# Fitting a nanobody to the toxin RelE3

The nanobody covered a face of *Methanocaldococcus jannaschii* toxin RelE3 where a strand and neighboring helices present hydrophobic side chains amid positively charged ones.

Target sequence: MKVLFAKTFVKDLKHVPGHIRKRIKLIIEECQNSNSLNDLKLDIKKIKGYHNYYRIRVGNYRIGIEVNGDTIIFRRVLHRKSIYDYFP

Starting nanobody: QLQLVESGGGLVQPGGSLRLSCEASGSVSDIFAEAWYRQAPGKQRELVAWIFFNGATDYADSVKGRFTISRDNAKNTVYLQMNSLRPEDTAIYYCAAIDFGDDDDPEHWGKGTPVTVSS

Folding the sequences together gives this model.
């Protein structure tokens, strides 16, 4: 799949611990090497009320993604306590 | 430690072009993402263009179509090609990097390179 990154994701990354950033790198690589969300070995859930928004669990953090066809846009990465206040 | 050095700023007329360079040294294998920011006098610093370790790029709406970020991995250098420059692009441009290994200092900054666009 094609992987893109929103401005907000870039800004969020500087507040994410290093050990989580390492896991995010592996997640990004897995997304690039996969043809669909269903092929991913990740804890992914659809955001209720939205067709194309999902979240990926990474420890105490959540990655907010938008999926448009074969493209995944990484939009947010926030602590689990915060993400649903800001994503989608 | 990771060090970033910008170059290529200067004075240019509207409609002109400049190419900014950001050379990284030190722990370059730990870079997760690199970005160009700019700060005009009296304004907040804004993210302008970014490039991730996987080569993915994107841009702020205000520069999309005019600016291009690219990387030469052999030289550990990131470029910002700025075309069709406007007076509102006048700012100090900063190169920044986010590494993926260091919780204490995840974000590294260059000193900045000034760009002035005026007739």
């Amino acid at each position: 799949m094609k992987v893109l990154f929103a401005k907000t994701f870039v800004k969020d990354l500087k507040h994410v611990p290093g050990h989580i950033r390492k896991r995010i790198k592996l997640i990004i690589e897995e997304c690039q090497n996969s043809n669909s969300l269903n092929d991913l070995k990740l804890d992914i859930k659809k955001i209720k009320g939205y067709h194309n928004y999902y979240r990926i669990r990474v420890g105490n953090y959540r990655i907010g993604i938008e999926v448009n066809g074969d493209t995944i846009i990484f939009r947010r990465v926030l602590h689990r306590k915060s993400i649903y206040d800001y994503f989608p | 430690q990771l060090q970033l050095v910008e170059s290529g700023g200067g004075l240019v007329q509207p409609g002109g072009s400049l190419r900014l360079s950001c050379e990284a040294s030190g722990s370059v294998s730990d870079i997760f993402a690199e970005a160009w920011y700019r700060q005009a006098p009296g304004k907040q610093r804004e993210l302008v263009a970014w490039i991730f370790f996987n080569g993915a790029t994107d841009y702020a709406d205000s520069v999309k179509g005019r600016f291009t970020i690219s990387r030469d991995n052999a030289k550990n250098t990131v470029y910002l090609q700025m075309n069709s420059l406007r007076p509102e692009d006048t700012a100090i441009y900063y190169c920044a990097a986010i590494d993926f290994g260091d919780d204490d200092d995840p974000e590294h900054w260059g000193k900045g390179t000034p760009v002035t666009v005026s007739s």

All structures and outcomes here came from computed predictions, not measurements. Numbering runs sequentially along each chain, without an antibody scheme.

In the starting design, the first running best, CDR2 lay around target Phe5 and Val10, CDR1 reached Leu13 and Ile28, and CDR3 paired acidic residues with Lys14 and Arg21.

## The helical face and the Phe5 patch

The F53Q+F100W variant was predicted to bind about as well, and was not kept. Gln53 lost phenylalanine's packing against target Lys25, Ile28 and Glu29, while the larger Trp100 spread from Lys25 to Leu13, Arg21, Ile24 and Ile28. Gain and loss may have cancelled.

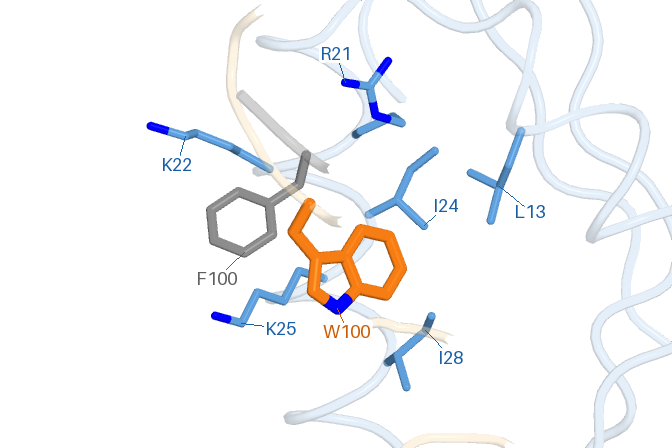
F100W is shown near target Leu13, Arg21 and Lys25, with the old side chain gray, the new one orange and target residues blue. Dashes in these pictures mark polar contacts in a single prediction; some don't hold up in repeat predictions, and the text doesn't count them.

With F52M+E107Q, modelled binding rose sharply, making this the running best. Met52 touched only target Phe5, where phenylalanine had also reached Phe9, Val10 and Leu13. Gln107 stayed against target Lys14 without the salt bridge, and binder Ile98 gained Leu13. These contacts did not readily explain so large a gain.

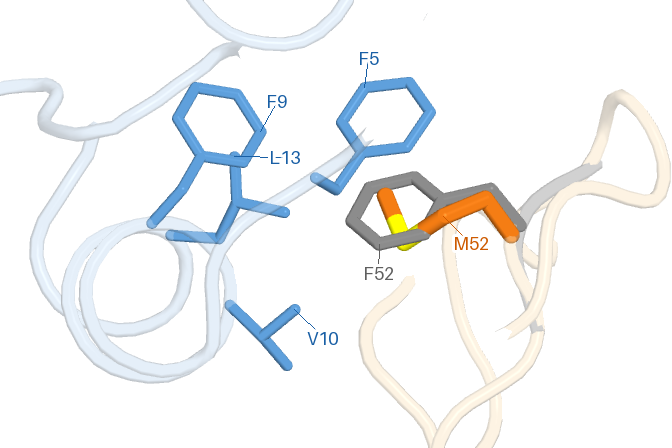
F52M is shown beside target Phe5, Phe9, Val10 and Leu13.

For M52F+I98V, predicted affinity relative to the running best fell steeply. Met52 had rested on target Phe5 and Ile98 on Leu13, but the variant could not be placed reliably, leaving no new contacts to interpret.

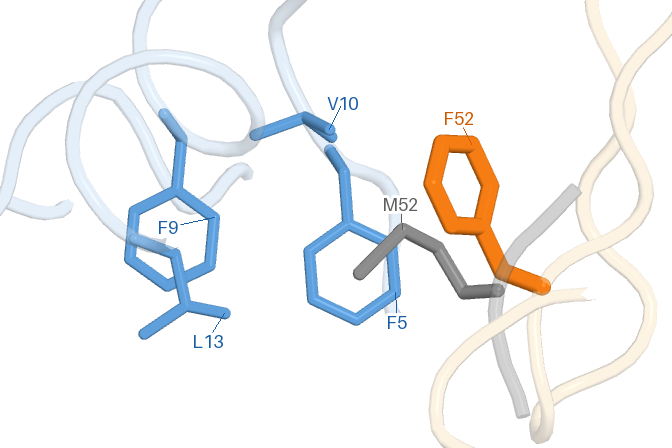
M52F is shown with target Phe5, Phe9, Val10 and Leu13.

The F32L+A56V variant was predicted to bind about as well, and was set aside. The smaller Leu32 kept target Leu13 and Arg21 but gave up Ile24, Lys25 and Ile28. Branched Val56 added target Leu4 to alanine's contact with Phe5, perhaps compensating.

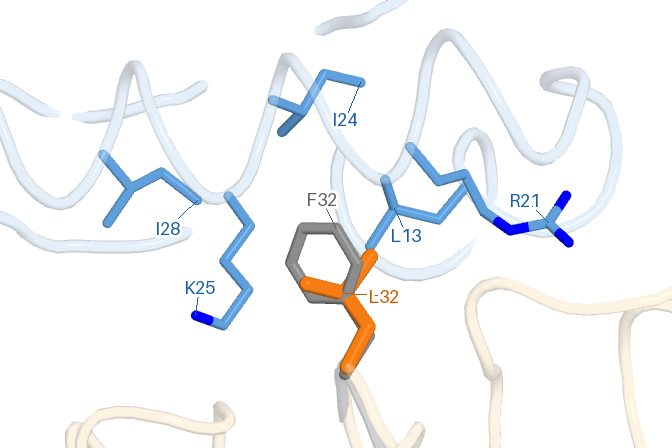
F32L appears among target Leu13, Arg21, Ile24, Lys25 and Ile28.

## Polar edges and the packing between them

With N54Q+F100T, modelled binding dropped sharply. The longer Gln54 still touched target Phe5 but lost asparagine's hydrogen bond to Gln32. Thr100 met target Lys22, whereas the ring had lain against Arg21 and Lys25. The nanobody shifted, and either loss could have contributed.

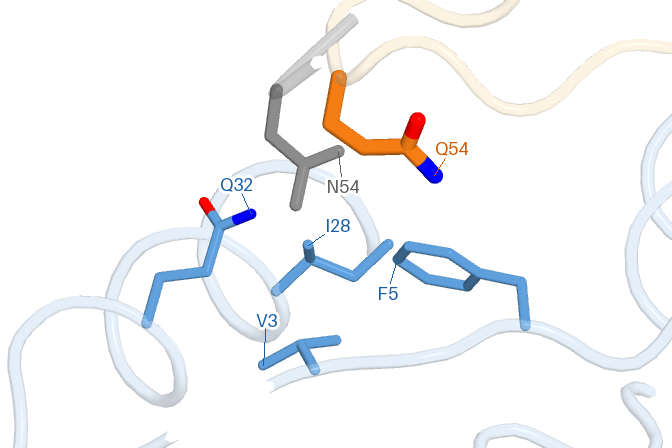
N54Q is shown near target Phe5 and Gln32.

For M52F+P106A, predicted affinity fell far below the running best. Phe52 added target Val10 to Phe5, and Ala106 kept proline's contacts with Lys14 and Arg21. Binder Phe32, however, left target Arg21, Ile24 and Lys25 for Phe5 and Phe9, suggesting that rings at both 32 and 52 fitted poorly together.

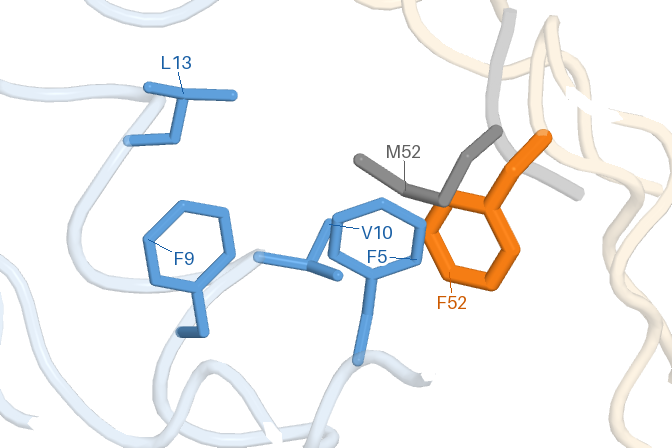
M52F appears beside target Phe5, Phe9, Val10 and Leu13.

The D99T+P106A+Q107E variant was predicted to bind worse. Neutral Thr99 kept the backbone hydrogen bond to target Arg21 but lost the salt bridge, and Ala106 only grazed proline's partners, Lys14 and Arg21. Glu107 regained a salt bridge to target Lys14, apparently without making up the difference.

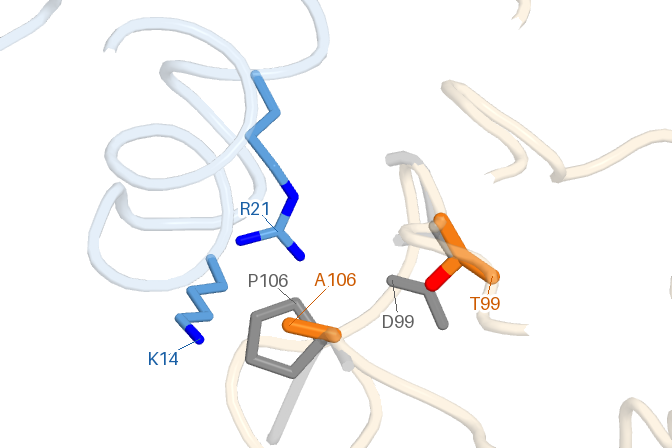
P106A and D99T are shown with target Lys14 and Arg21.

With N54Y+D102S, computed binding dropped steeply, and no dependable complex emerged. The replacements removed the small amide that hydrogen-bonded to target Gln32 and the charge that paired with Lys22, but their separate costs remained unknown.

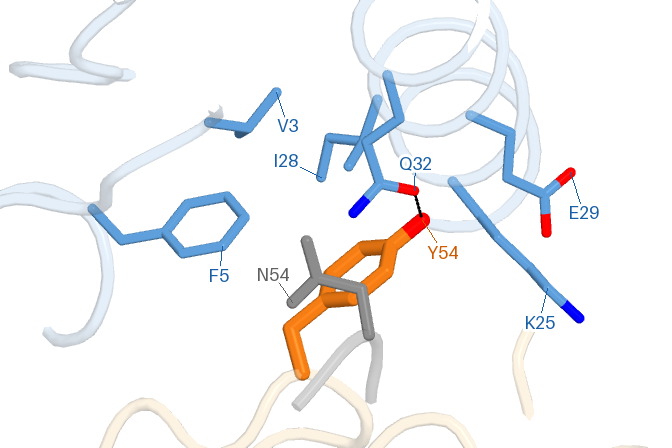
N54Y is shown near target Phe5, Ile28, Glu29 and Gln32.

For I98F+D102A, predicted affinity also fell sharply. A bulky ring replaced the isoleucine touching target Leu13, and alanine could not form aspartate's salt bridge with Lys22. Crowding or lost attraction was plausible, though the structure was too uncertain to show either.

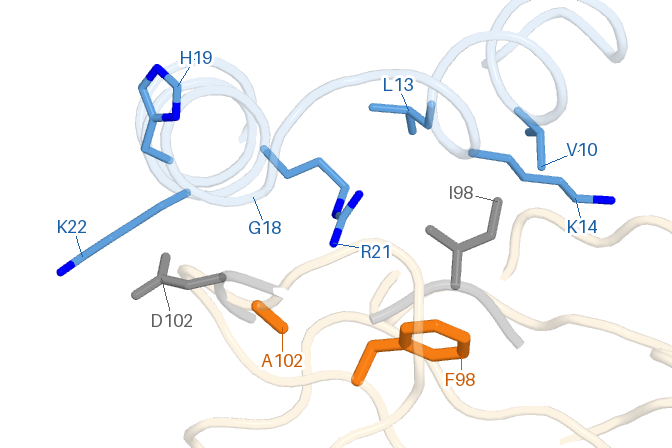
D102A and I98F appear with target Leu13, Lys14, Arg21 and Lys22.

## The hydrophobic center and its border

The F32I+D102H variant was predicted to bind worse. Ile32 retained only target Arg21 from phenylalanine's broad footprint, and His102 traded the Lys22 salt bridge for a backbone hydrogen bond to Arg21. Binder Trp50 lost its hydrogen bond and Leu47 some packing, suggesting a wider loosening.

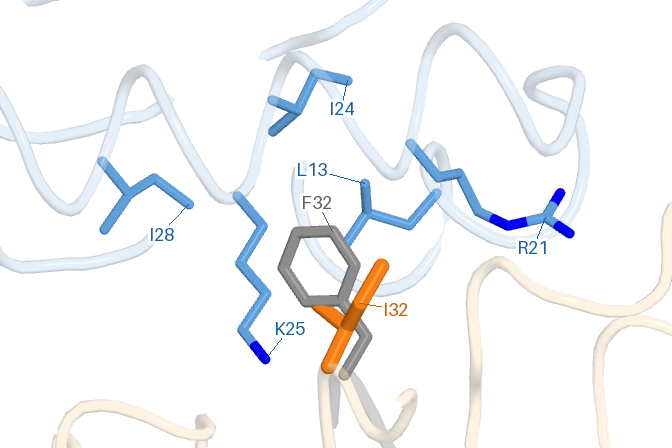
F32I is shown among target Leu13, Arg21, Ile24, Lys25 and Ile28.

With W50R+M52V, modelled binding dropped sharply, leaving no trustworthy placement. Trp50 had hydrogen-bonded to the backbone of target Phe5 and covered Ala6, Lys7 and Val10, while Met52 touched Phe5. Arginine probably suited this lysine-rich surface poorly, though its effect could not be separated from valine's.

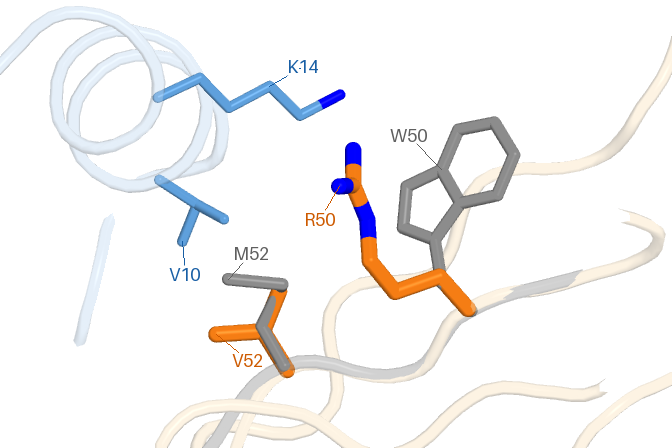
W50R and M52V are shown near target Val10 and Lys14, with the old binder laid onto the new pose.

For F32Y+P106W, predicted affinity fell steeply. Tyr32 hydrogen-bonded to the backbone of target Arg21 and Lys25 but lost Ile24 and Ile28, while Trp106 added Leu13 and His15 to proline's contacts. Binder Asn54 lost its hydrogen bond and Asp99 its salt bridge, so the added bulk may have disrupted more than it supplied.

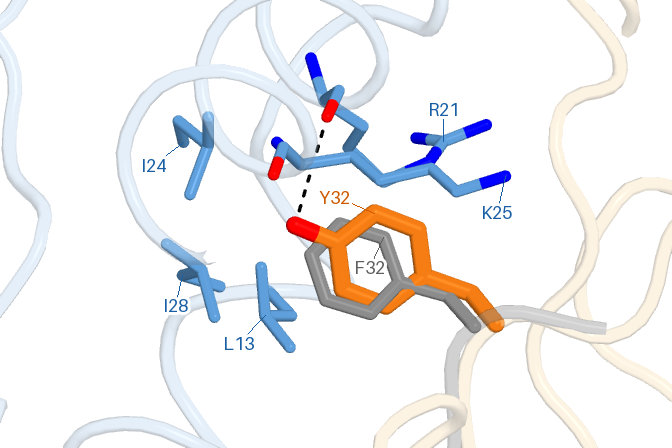
F32Y appears beside target Leu13, Arg21, Ile24, Lys25 and Ile28.

The M52Y+A56V variant probably bound worse, according to the prediction. Tyr52 reached target Val10 as well as Phe5, while Val56 touched Leu4 instead of Phe5. Binder Phe32 again left target Arg21, Ile24 and Lys25 for Phe5, consistent with an awkward pairing of rings.

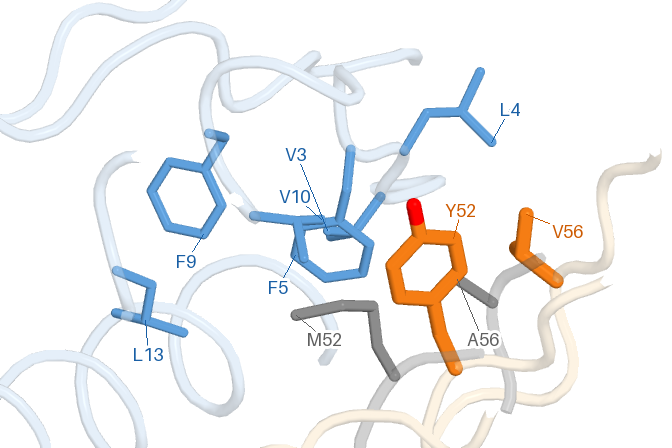
M52Y and A56V are shown with target Leu4, Phe5 and Val10.

With F32L+A56V+I98V, modelled binding rose, and all three replacements joined Met52 and Gln107 in the running best. Leu32 again kept only target Leu13 and Arg21, Val56 added Leu4, and Val98 touched Leu13 as isoleucine had. Because F32L+A56V alone had been level, I98V made the difference in this setting, although its contacts did not reveal why.

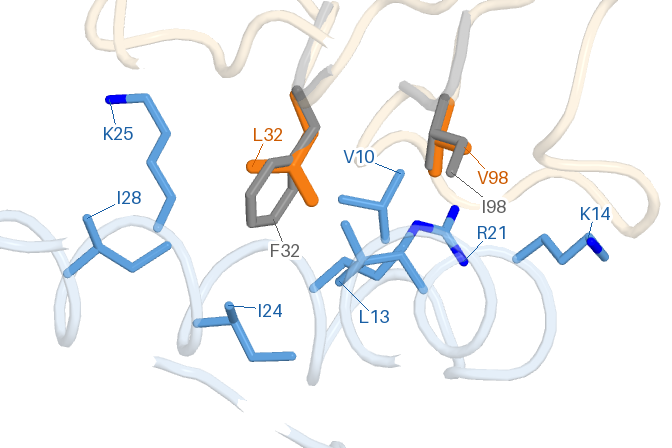
F32L and I98V appear near target Leu13, Lys14, Arg21 and Ile28.

For M52F+P106A, predicted affinity relative to the new running best rose slightly, and both were carried forward. Phe52 extended beyond target Phe5 to Phe9, Val10, Leu13 and Ile28, while Ala106 kept Lys14 but lost Arg21. The same pair had fared far worse earlier. The smaller Leu32 may have made room for the ring, though binder positions 56 and 98 also differed.

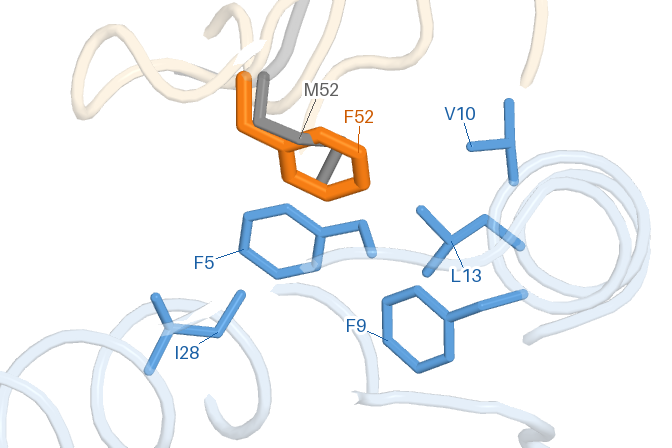
M52F is shown among target Phe5, Phe9, Val10, Leu13 and Ile28.

The L32F+F53M variant was predicted to bind far worse. Leu32 had touched target Leu13 and Lys25, but Phe32 took up the very patch that binder Phe52 had covered. Met53 merely brushed target Ile28, Glu29 and Gln32, replacing firmer packing on Lys25, Ile28 and Glu29. The nanobody shifted and its Leu47 lost contact, possibly reflecting competition between the rings again.

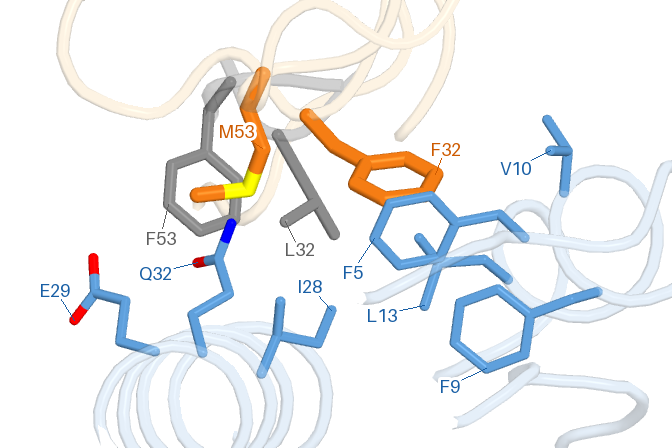
L32F and F53M are shown near target Phe5, Leu13, Ile28 and Glu29.

## The whole interface

The best design overall carried F32L+A56V+I98V+P106A+E107Q, with position 52 back at phenylalanine, and was predicted to bind far better than the start.

Final nanobody: QLQLVESGGGLVQPGGSLRLSCEASGSVSDILAEAWYRQAPGKQRELVAWIFFNGVTDYADSVKGRFTISRDNAKNTVYLQMNSLRPEDTAIYYCAAVDFGDDDDAQHWGKGTPVTVSS

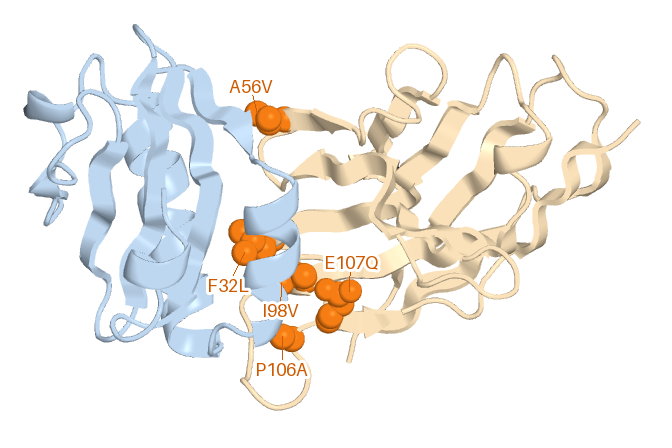
The final complex is shown with the target pale blue, the binder pale orange and side chains that differ from the start as orange spheres.

The predictions favored a hydrophobic center with one aromatic ring between binder positions 32 and 52, at best Leu32 beside a Phe52 that covered target Phe5, Phe9, Val10, Leu13 and Ile28. Compact valines at 56 and 98 suited that arrangement. Around it, binder Trp50 and Leu47 covered target Lys7 and Val10, while the rings of Phe53 and Phe100 lay along the helix bearing Lys25.

At the edges, the favored design kept the short amide of Asn54 for target Gln32 and the negative charge of Asp99 for Arg21. Neutral Ala106 and Gln107 sufficed beside target Lys14.

The predictions argued against rings at both 32 and 52. Less certainly, because these replacements never came alone, they disfavored arginine at 50, isoleucine or tyrosine at 32, larger side chains at 54, 98 or 106, a small one at 100, and loss of aspartate at 99 or 102.